# Nanobody edits against a DUF3795 domain-containing protein

Target, a DUF3795 domain-containing protein from Eubacteriales: MDKLIAYCGINCSTCPLFIATSTENISLKQELADKWGEIYKRTFDIEEMKCYGCKSGRKFFLSDKCNITQCNTSKGIHTCKQCSNSPCKRINEFYEWQKNNKTGVEFI

Starting nanobody, numbered sequentially rather than by an antibody scheme: QVKLQESGGGLVQPGESLTLSCAVSVRLFRYYILGWYRQAPGKQREMVASISPLGKINYLDSVKGRFTVSRDNTKNTVKLQMNSLKPEDTAIYYCNAHQYLRPGLEEYWGQGTQVTVSS

A model of the two together, with the target as the first chain:
Amino acid sequence: MDKLIAYCGINCSTCPLFIATSTENISLKQELADKWGEIYKRTFDIEEMKCYGCKSGRKFFLSDKCNITQCNTSKGIHTCKQCSNSPCKRINEFYEWQKNNKTGVEFI
Amino acid sequence: QVKLQESGGGLVQPGESLTLSCAVSVRLFRYYILGWYRQAPGKQREMVASISPLGKINYLDSVKGRFTVSRDNTKNTVKLQMNSLKPEDTAIYYCNAHQYLRPGLEEYWGQGTQVTVSS
Repeated sequence: MDKLIAYCGINCSTCPLFIATSTENISLKQELADKWGEIYKRTFDIEEMKCYGCKSGRKFFLSDKCNITQCNTSKGIHTCKQCSNSPCKRINEFYEWQKNNKTGVEFI
Repeated sequence: QVKLQESGGGLVQPGESLTLSCAVSVRLFRYYILGWYRQAPGKQREMVASISPLGKINYLDSVKGRFTVSRDNTKNTVKLQMNSLKPEDTAIYYCNAHQYLRPGLEEYWGQGTQVTVSS
């Protein structure tokens, strides 16, 4: 199991939040907090800007109720690409939301 | 060993253009804040342009609309397109790369390239 590939297919190894977290890059965290603050319409404290990947147990706090993660874990699969129904409406809406909002994440 | 190597400087007439380029040999280049600074004789070094990892760009007021900064994360380069050059743009131009880490600032400078705009 590659812990740096999210259940939804995001590549954590190129995700700006994962990189900022794993390298302790404060300037990147602050820029990302500003950018994602506009996207999510809230202020992020720099200490909230942490993620070691959704499979690590130490993920970004907005991912705590991620329904894609819940779906994968309930089926015992490691990515949506392993699902017989993929791509489904849920994952397609997620891809489009990330693209339309230019969050900066990349998919495998 | 980190190296920043500027190129593209020279002597030009007012109103002409130059493109400065800087090759940057840092690991994880795409996550550095990159910039161009300049220093004229007897003056303090000043920021001309900066471009952040997520694409936020800042310019010195006097160069806005004339200069364009860009980065290429595949080639690890940062460029400064300088249009409508004026004698007041004459300076040594320095490439900069930095990021703020715990425990502090990590910053690298190039050796500089001379830009001279004749009067």

All structures and binding effects here are computational predictions, with no experimental measurements behind them.

## S52H/L54F/Y100L

In the binder's CDR2, S52 hydrogen-bonds to target E31, while L54 packs against target L28, E31 and L32. In CDR3, Y100 makes backbone hydrogen bonds with target I26 and S27. Predicted binding is much weaker, and the mutant has no reliable pose. Two larger CDR2 side chains may crowd the helix carrying E31, but the three edits cannot be separated. The starting design remains the parent.

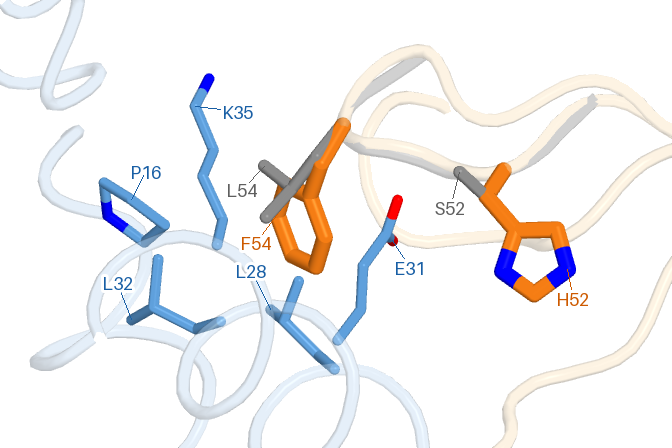
L54F and S52H near target L28, E31 and L32, with old side chains in gray, new ones in orange and target residues in blue. Here and below, any dashes link polar atoms that lie close in one sampled model; some don't hold up in repeat predictions, and the text doesn't count them.

## R30Y/Y100I/R102L

Binder R30, in CDR1, grazes target E106, and Y100 lies against target S27. Binder R102 packs on target I26 and forms a salt bridge with E47. The combination is predicted to be very harmful and is dropped. No dependable complex emerges. Losing two positive charges near target glutamates is one possible cause.

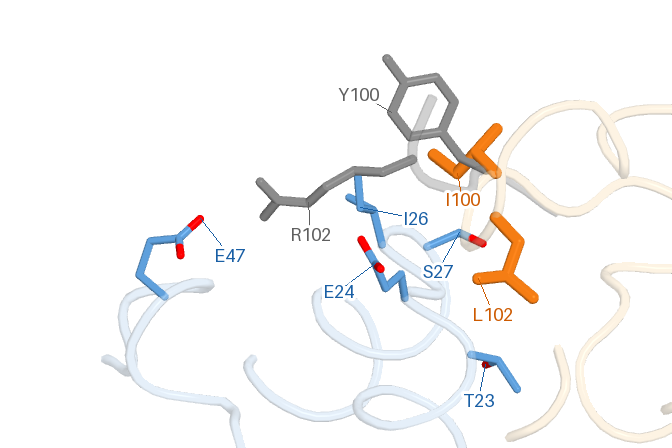
Y100I and R102L beside target E24, I26, S27 and E47.

## P53A/Y100K/L101A

Binder P53, Y100 and L101 rest on target L28, S27 and N25, respectively. This mutant falls far below the parent in predicted binding, and its placement is uncertain. The two alanines offer less nonpolar surface, which could loosen the packing of both loops.

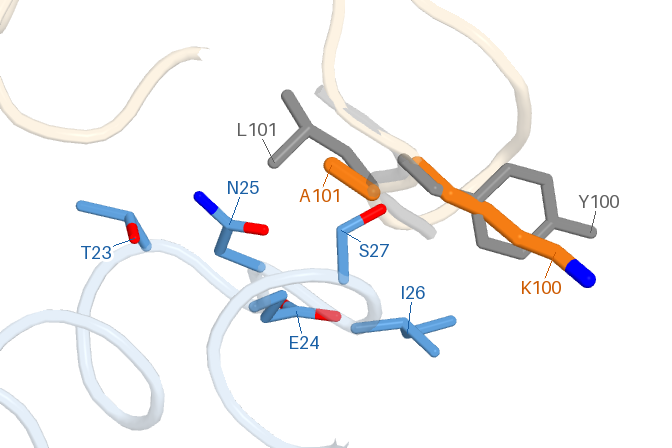
Y100K and L101A with target N25, I26 and S27.

## L54F

This edit enlarges the binder leucine that sits against target L28, E31 and L32. On its own it is predicted to be very harmful, leaving no credible pose. Phenylalanine preserves the hydrophobic character, so the difficulty may be fitting a rigid ring among this parent's other side chains.

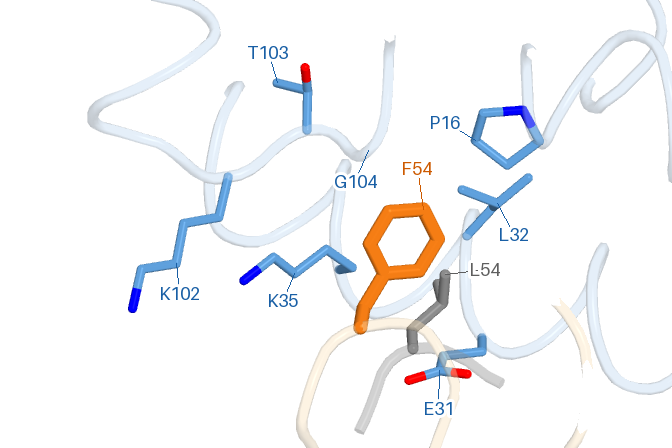
L54F among target E31, L32, K35 and T103.

## R30Q/Y31E/I33F

All three edits lie in CDR1. Binder Y31 packs on target I19 and L28, while R30 and I33 only brush target E106 and S27. Predicted binding drops sharply, and the model cannot place the mutant with confidence. A glutamate facing two hydrophobic residues is a plausible liability, though it is not tested alone.

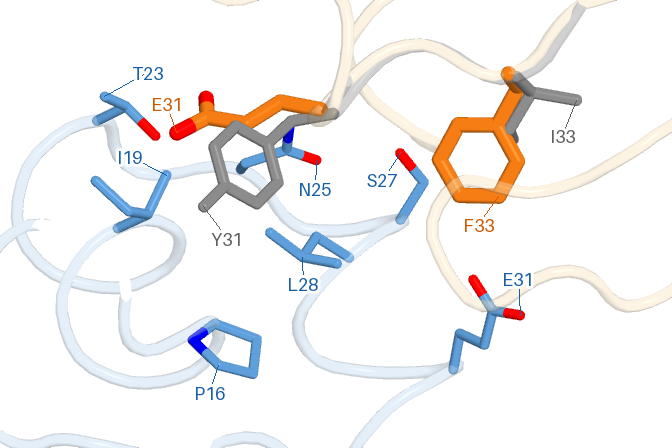
Y31E and I33F near target I19, S27 and L28.

## Q99H/L101Q/R102I

Binder Q99 hydrogen-bonds to target N25, L101 packs on the same residue, and R102 pairs with target E47. Changing all three makes predicted binding much weaker, with no settled pose. Isoleucine cannot form the salt bridge, and the contacts with N25 may suffer too.

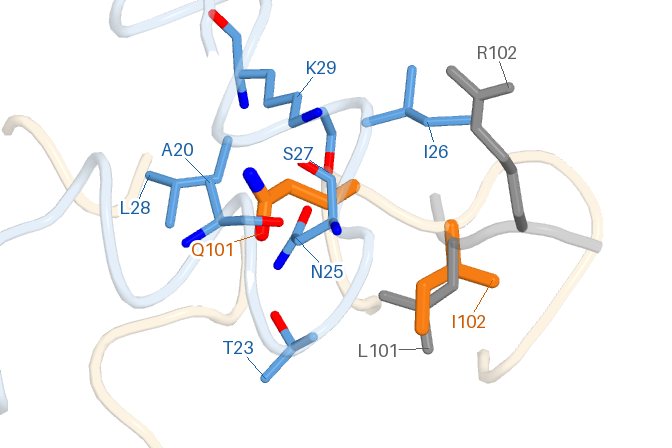
L101Q and R102I alongside target T23, N25 and I26.

## L54N/L101I/R102H

Binder L54 covers target L28 and L32, L101 touches target N25, and R102 reaches target I26 and E47. These edits are predicted to be strongly harmful, and the binding mode is unresolved. Asparagine is probably a poor partner for the leucines, while histidine is shorter than arginine and mostly uncharged.

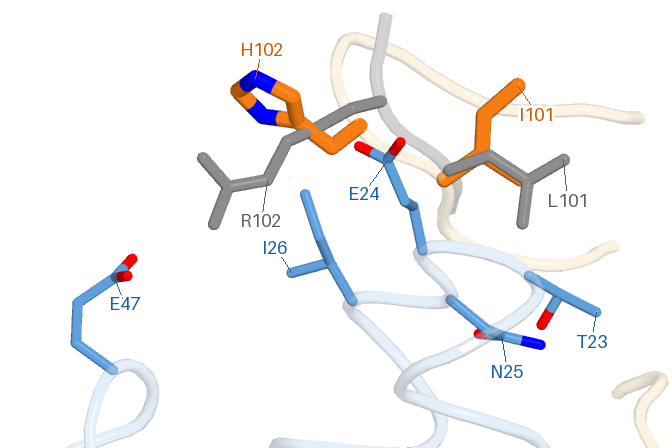
R102H and L101I near target N25, I26 and E47.

## Y31I/L54I/Q99E

Binder Y31 and L54 both pack on target L28, and Q99 hydrogen-bonds to target N25. The result is far weaker predicted binding and no trustworthy pose. The isoleucines may fit around L28 less well, and glutamate adds a negative charge toward an already acidic stretch of the target.

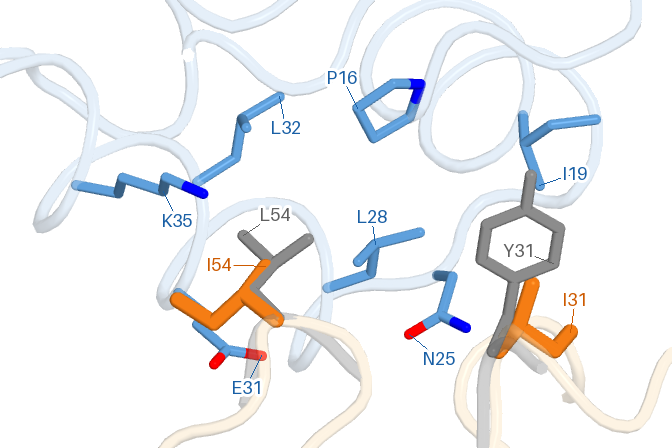
L54I and Y31I around target I19, L28 and L32.

## P53F/H98N/Y100R

Binder P53 touches target L28, H98 has no lasting target contact, and Y100 binds target I26 and S27 largely through its backbone. Predicted binding is again much weaker, without a convincing placement. The contacts do not reveal which edit is responsible. Even H98 could matter, by shaping CDR3.

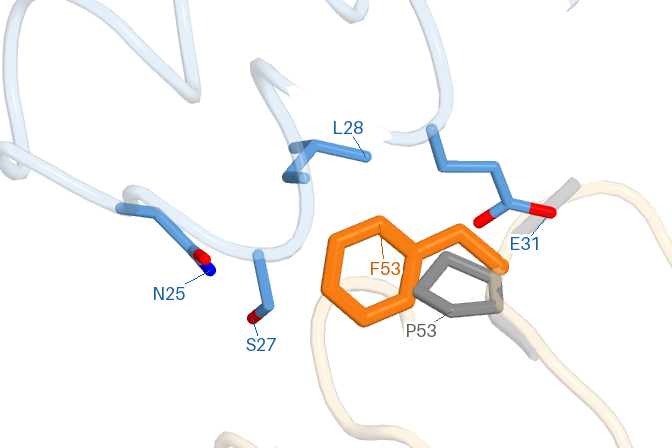
P53F near target S27, L28 and E31.

## L54I

This edit swaps the binder leucine facing target L28, E31 and L32 for its isomer. Small as it is, the change is predicted to be very harmful, and no reliable pose remains. Isoleucine branches closer to the backbone, suggesting that shape matters here as well as hydrophobicity.

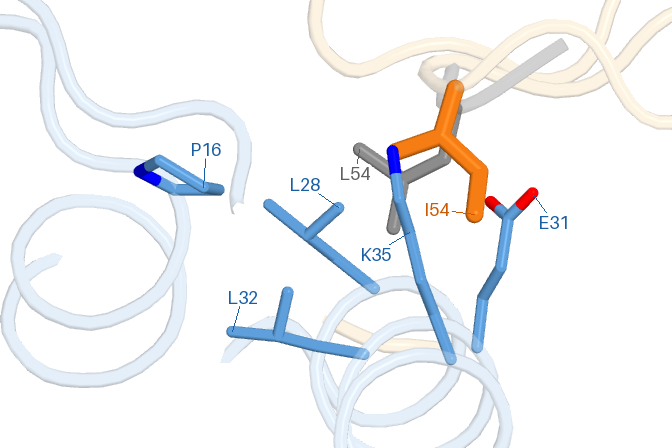
L54I facing target L28, E31 and L32.

## S52P

Binder S52 hydrogen-bonds to target E31 from CDR2. With proline in its place, predicted binding is far weaker and the pose is uncertain. Proline cannot donate a hydrogen bond and restricts the backbone, so it may also distort the loop.

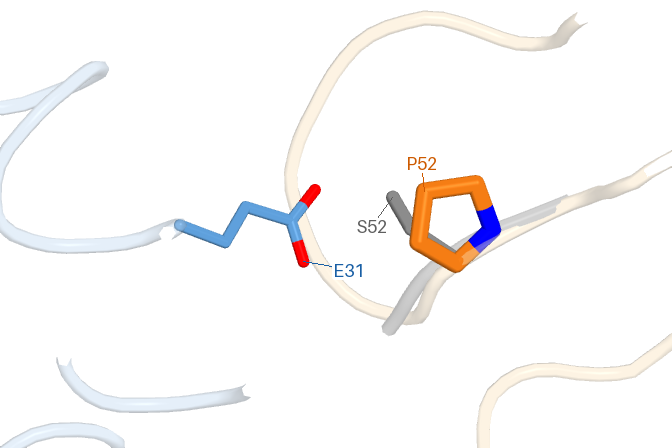
S52P next to target E31.

## L101T

Binder L101 packs against N25 in a target loop. The edit is predicted to be helpful, and this mutant becomes the parent. T101 makes only light contact with target T23, E24, N25 and I26. A small polar residue may sit comfortably by this mostly polar stretch, but the contacts do not clearly explain the gain.

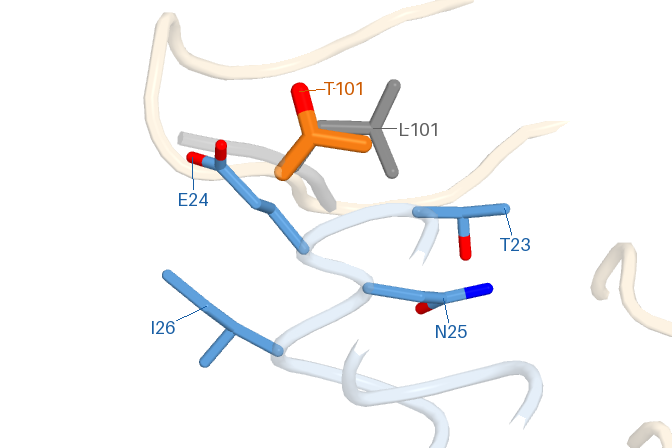
L101T beside target T23, E24, N25 and I26.

## L54F/T101R/L105P

In the new parent, binder L54 packs on target L28, E31, L32 and K35. T101 skims target residues T23 to I26, and L105 has no steady target contact. Predicted binding falls steeply, with no dependable pose, so the L101T parent stays. The ring at 54 may again fit poorly, or the arginine and proline may disturb CDR3.

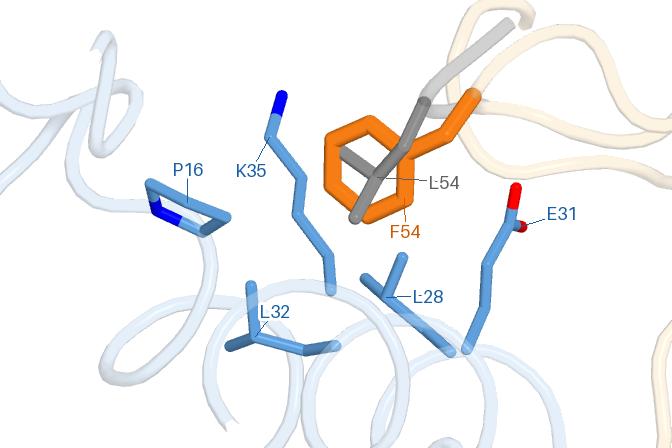
L54F against target L28, E31, L32 and K35.

## R30L/S52R/R102Y

In this parent, binder R30 and R102 form salt bridges with target E106 and E24, respectively, and S52 hydrogen-bonds to target E31. The set is predicted to be very harmful and yields no credible complex. Neither replacement can keep its salt bridge, and arginine may be too bulky at 52.

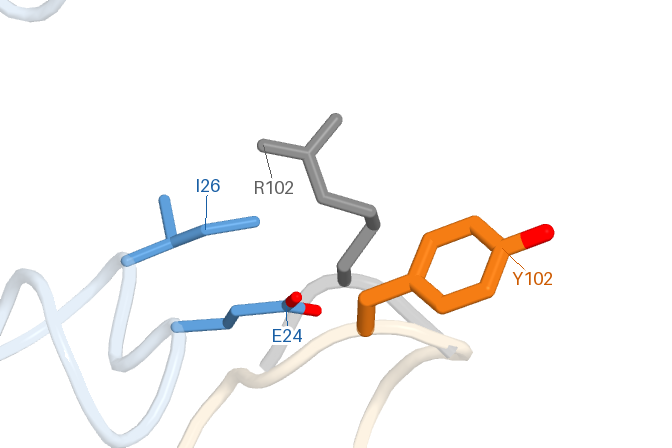
R102Y near target E24 and I26.

## P53F/L54F/Y100R

Binder P53 touches target L28, and L54 packs on target L28, E31, L32 and K35. Y100 lies on target S27 and makes backbone hydrogen bonds with it and I26. Predicted binding is much stronger, and this mutant takes over as the parent.

F53 packs on target P16, L28 and G104, and its backbone hydrogen-bonds to E31. F54 covers target E31, L32, K35 and T103. R100 keeps the backbone bonds, which need no tyrosine ring. Elsewhere, binder R30 gains hydrogen bonds to the backbone of target T14 and G104, while Y31 loses a backbone bond to target N25.

Each of these edits has appeared in a mutant with much weaker predicted binding. The two rings may work as a pair, with F53 covering L28 as F54 shifts toward T103. However, those mutants also lacked T101, and P53F/Y100R came with H98N, so no single edit can take the credit.

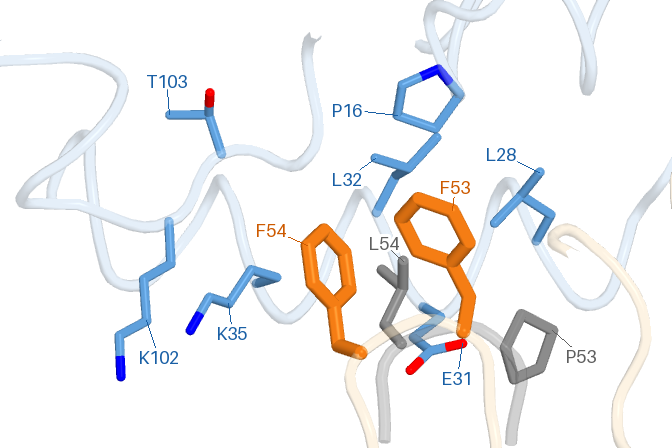
L54F and P53F with target P16, L28, E31, L32, K35 and T103.

## S52N/G55E/T101L

Binder S52 hydrogen-bonds to target E31, G55 barely reaches it, and T101 now packs on target E24. Together the edits are predicted to be helpful, and all three are kept.

N52 packs on target E31 without the serine's hydrogen bond, E55 makes no steady contact, and the restored L101 rests on target N25. Binder I33 gains packing on E31, and R102 recovers its contact with target I26 and its salt bridge with E47. F54 loses its backbone bond to E31, and Q99 loses packing on N25. The recovered R102 contacts may contribute, but the edits are not tested separately. Whether leucine or threonine is preferable at 101 may depend on the surrounding residues.

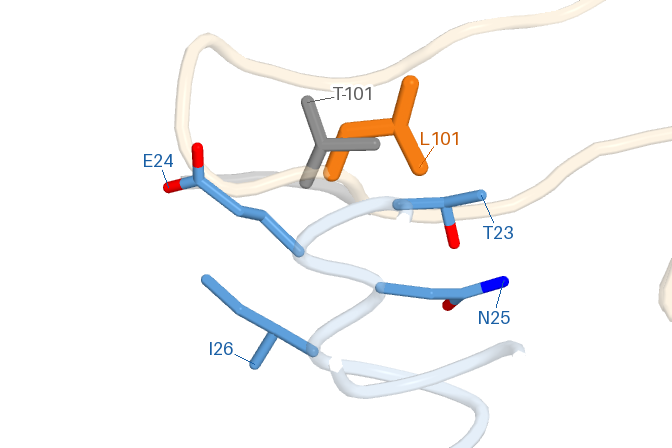
T101L by target T23, E24, N25 and I26.

## Final design

The best design overall carries S52N/P53F/L54F/G55E/Y100R. Its interface is modelled with confidence, and its predicted binding is much stronger than that of the starting nanobody.

Final sequence: QVKLQESGGGLVQPGESLTLSCAVSVRLFRYYILGWYRQAPGKQREMVASINFFEKINYLDSVKGRFTVSRDNTKNTVKLQMNSLKPEDTAIYYCNAHQRLRPGLEEYWGQGTQVTVSS

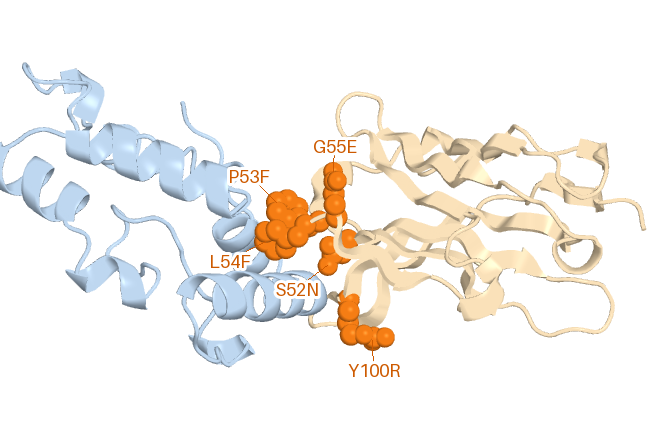
The final complex, with the target in pale blue, the binder in pale orange and side chains that differ from the start as orange spheres.

## What the predictions favor

The predictions favor broad hydrophobic cover of target P16, I19, L28 and L32, supplied by binder Y31, F53 and F54. The two phenylalanines are favored together, in designs that also carry R100. Beside target E31, the better designs have a compact polar residue at binder position 52, either serine or asparagine.

CDR3 holds target E24, I26 and S27 through backbone hydrogen bonds from binder positions 100 and 102, while Q99 hydrogen-bonds to target N25. Position 101 accepts leucine or threonine. Arginines at 30 and 102 complement target E106 and E47 and appear worth keeping, although they are only ever replaced alongside other edits.

The clearest things to avoid are proline at 52, isoleucine at 54 and phenylalanine at 54 on its own, each predicted to be very harmful in the starting design. Edits that fare poorly only in groups are less certain liabilities, since the same side chain can suit a different combination.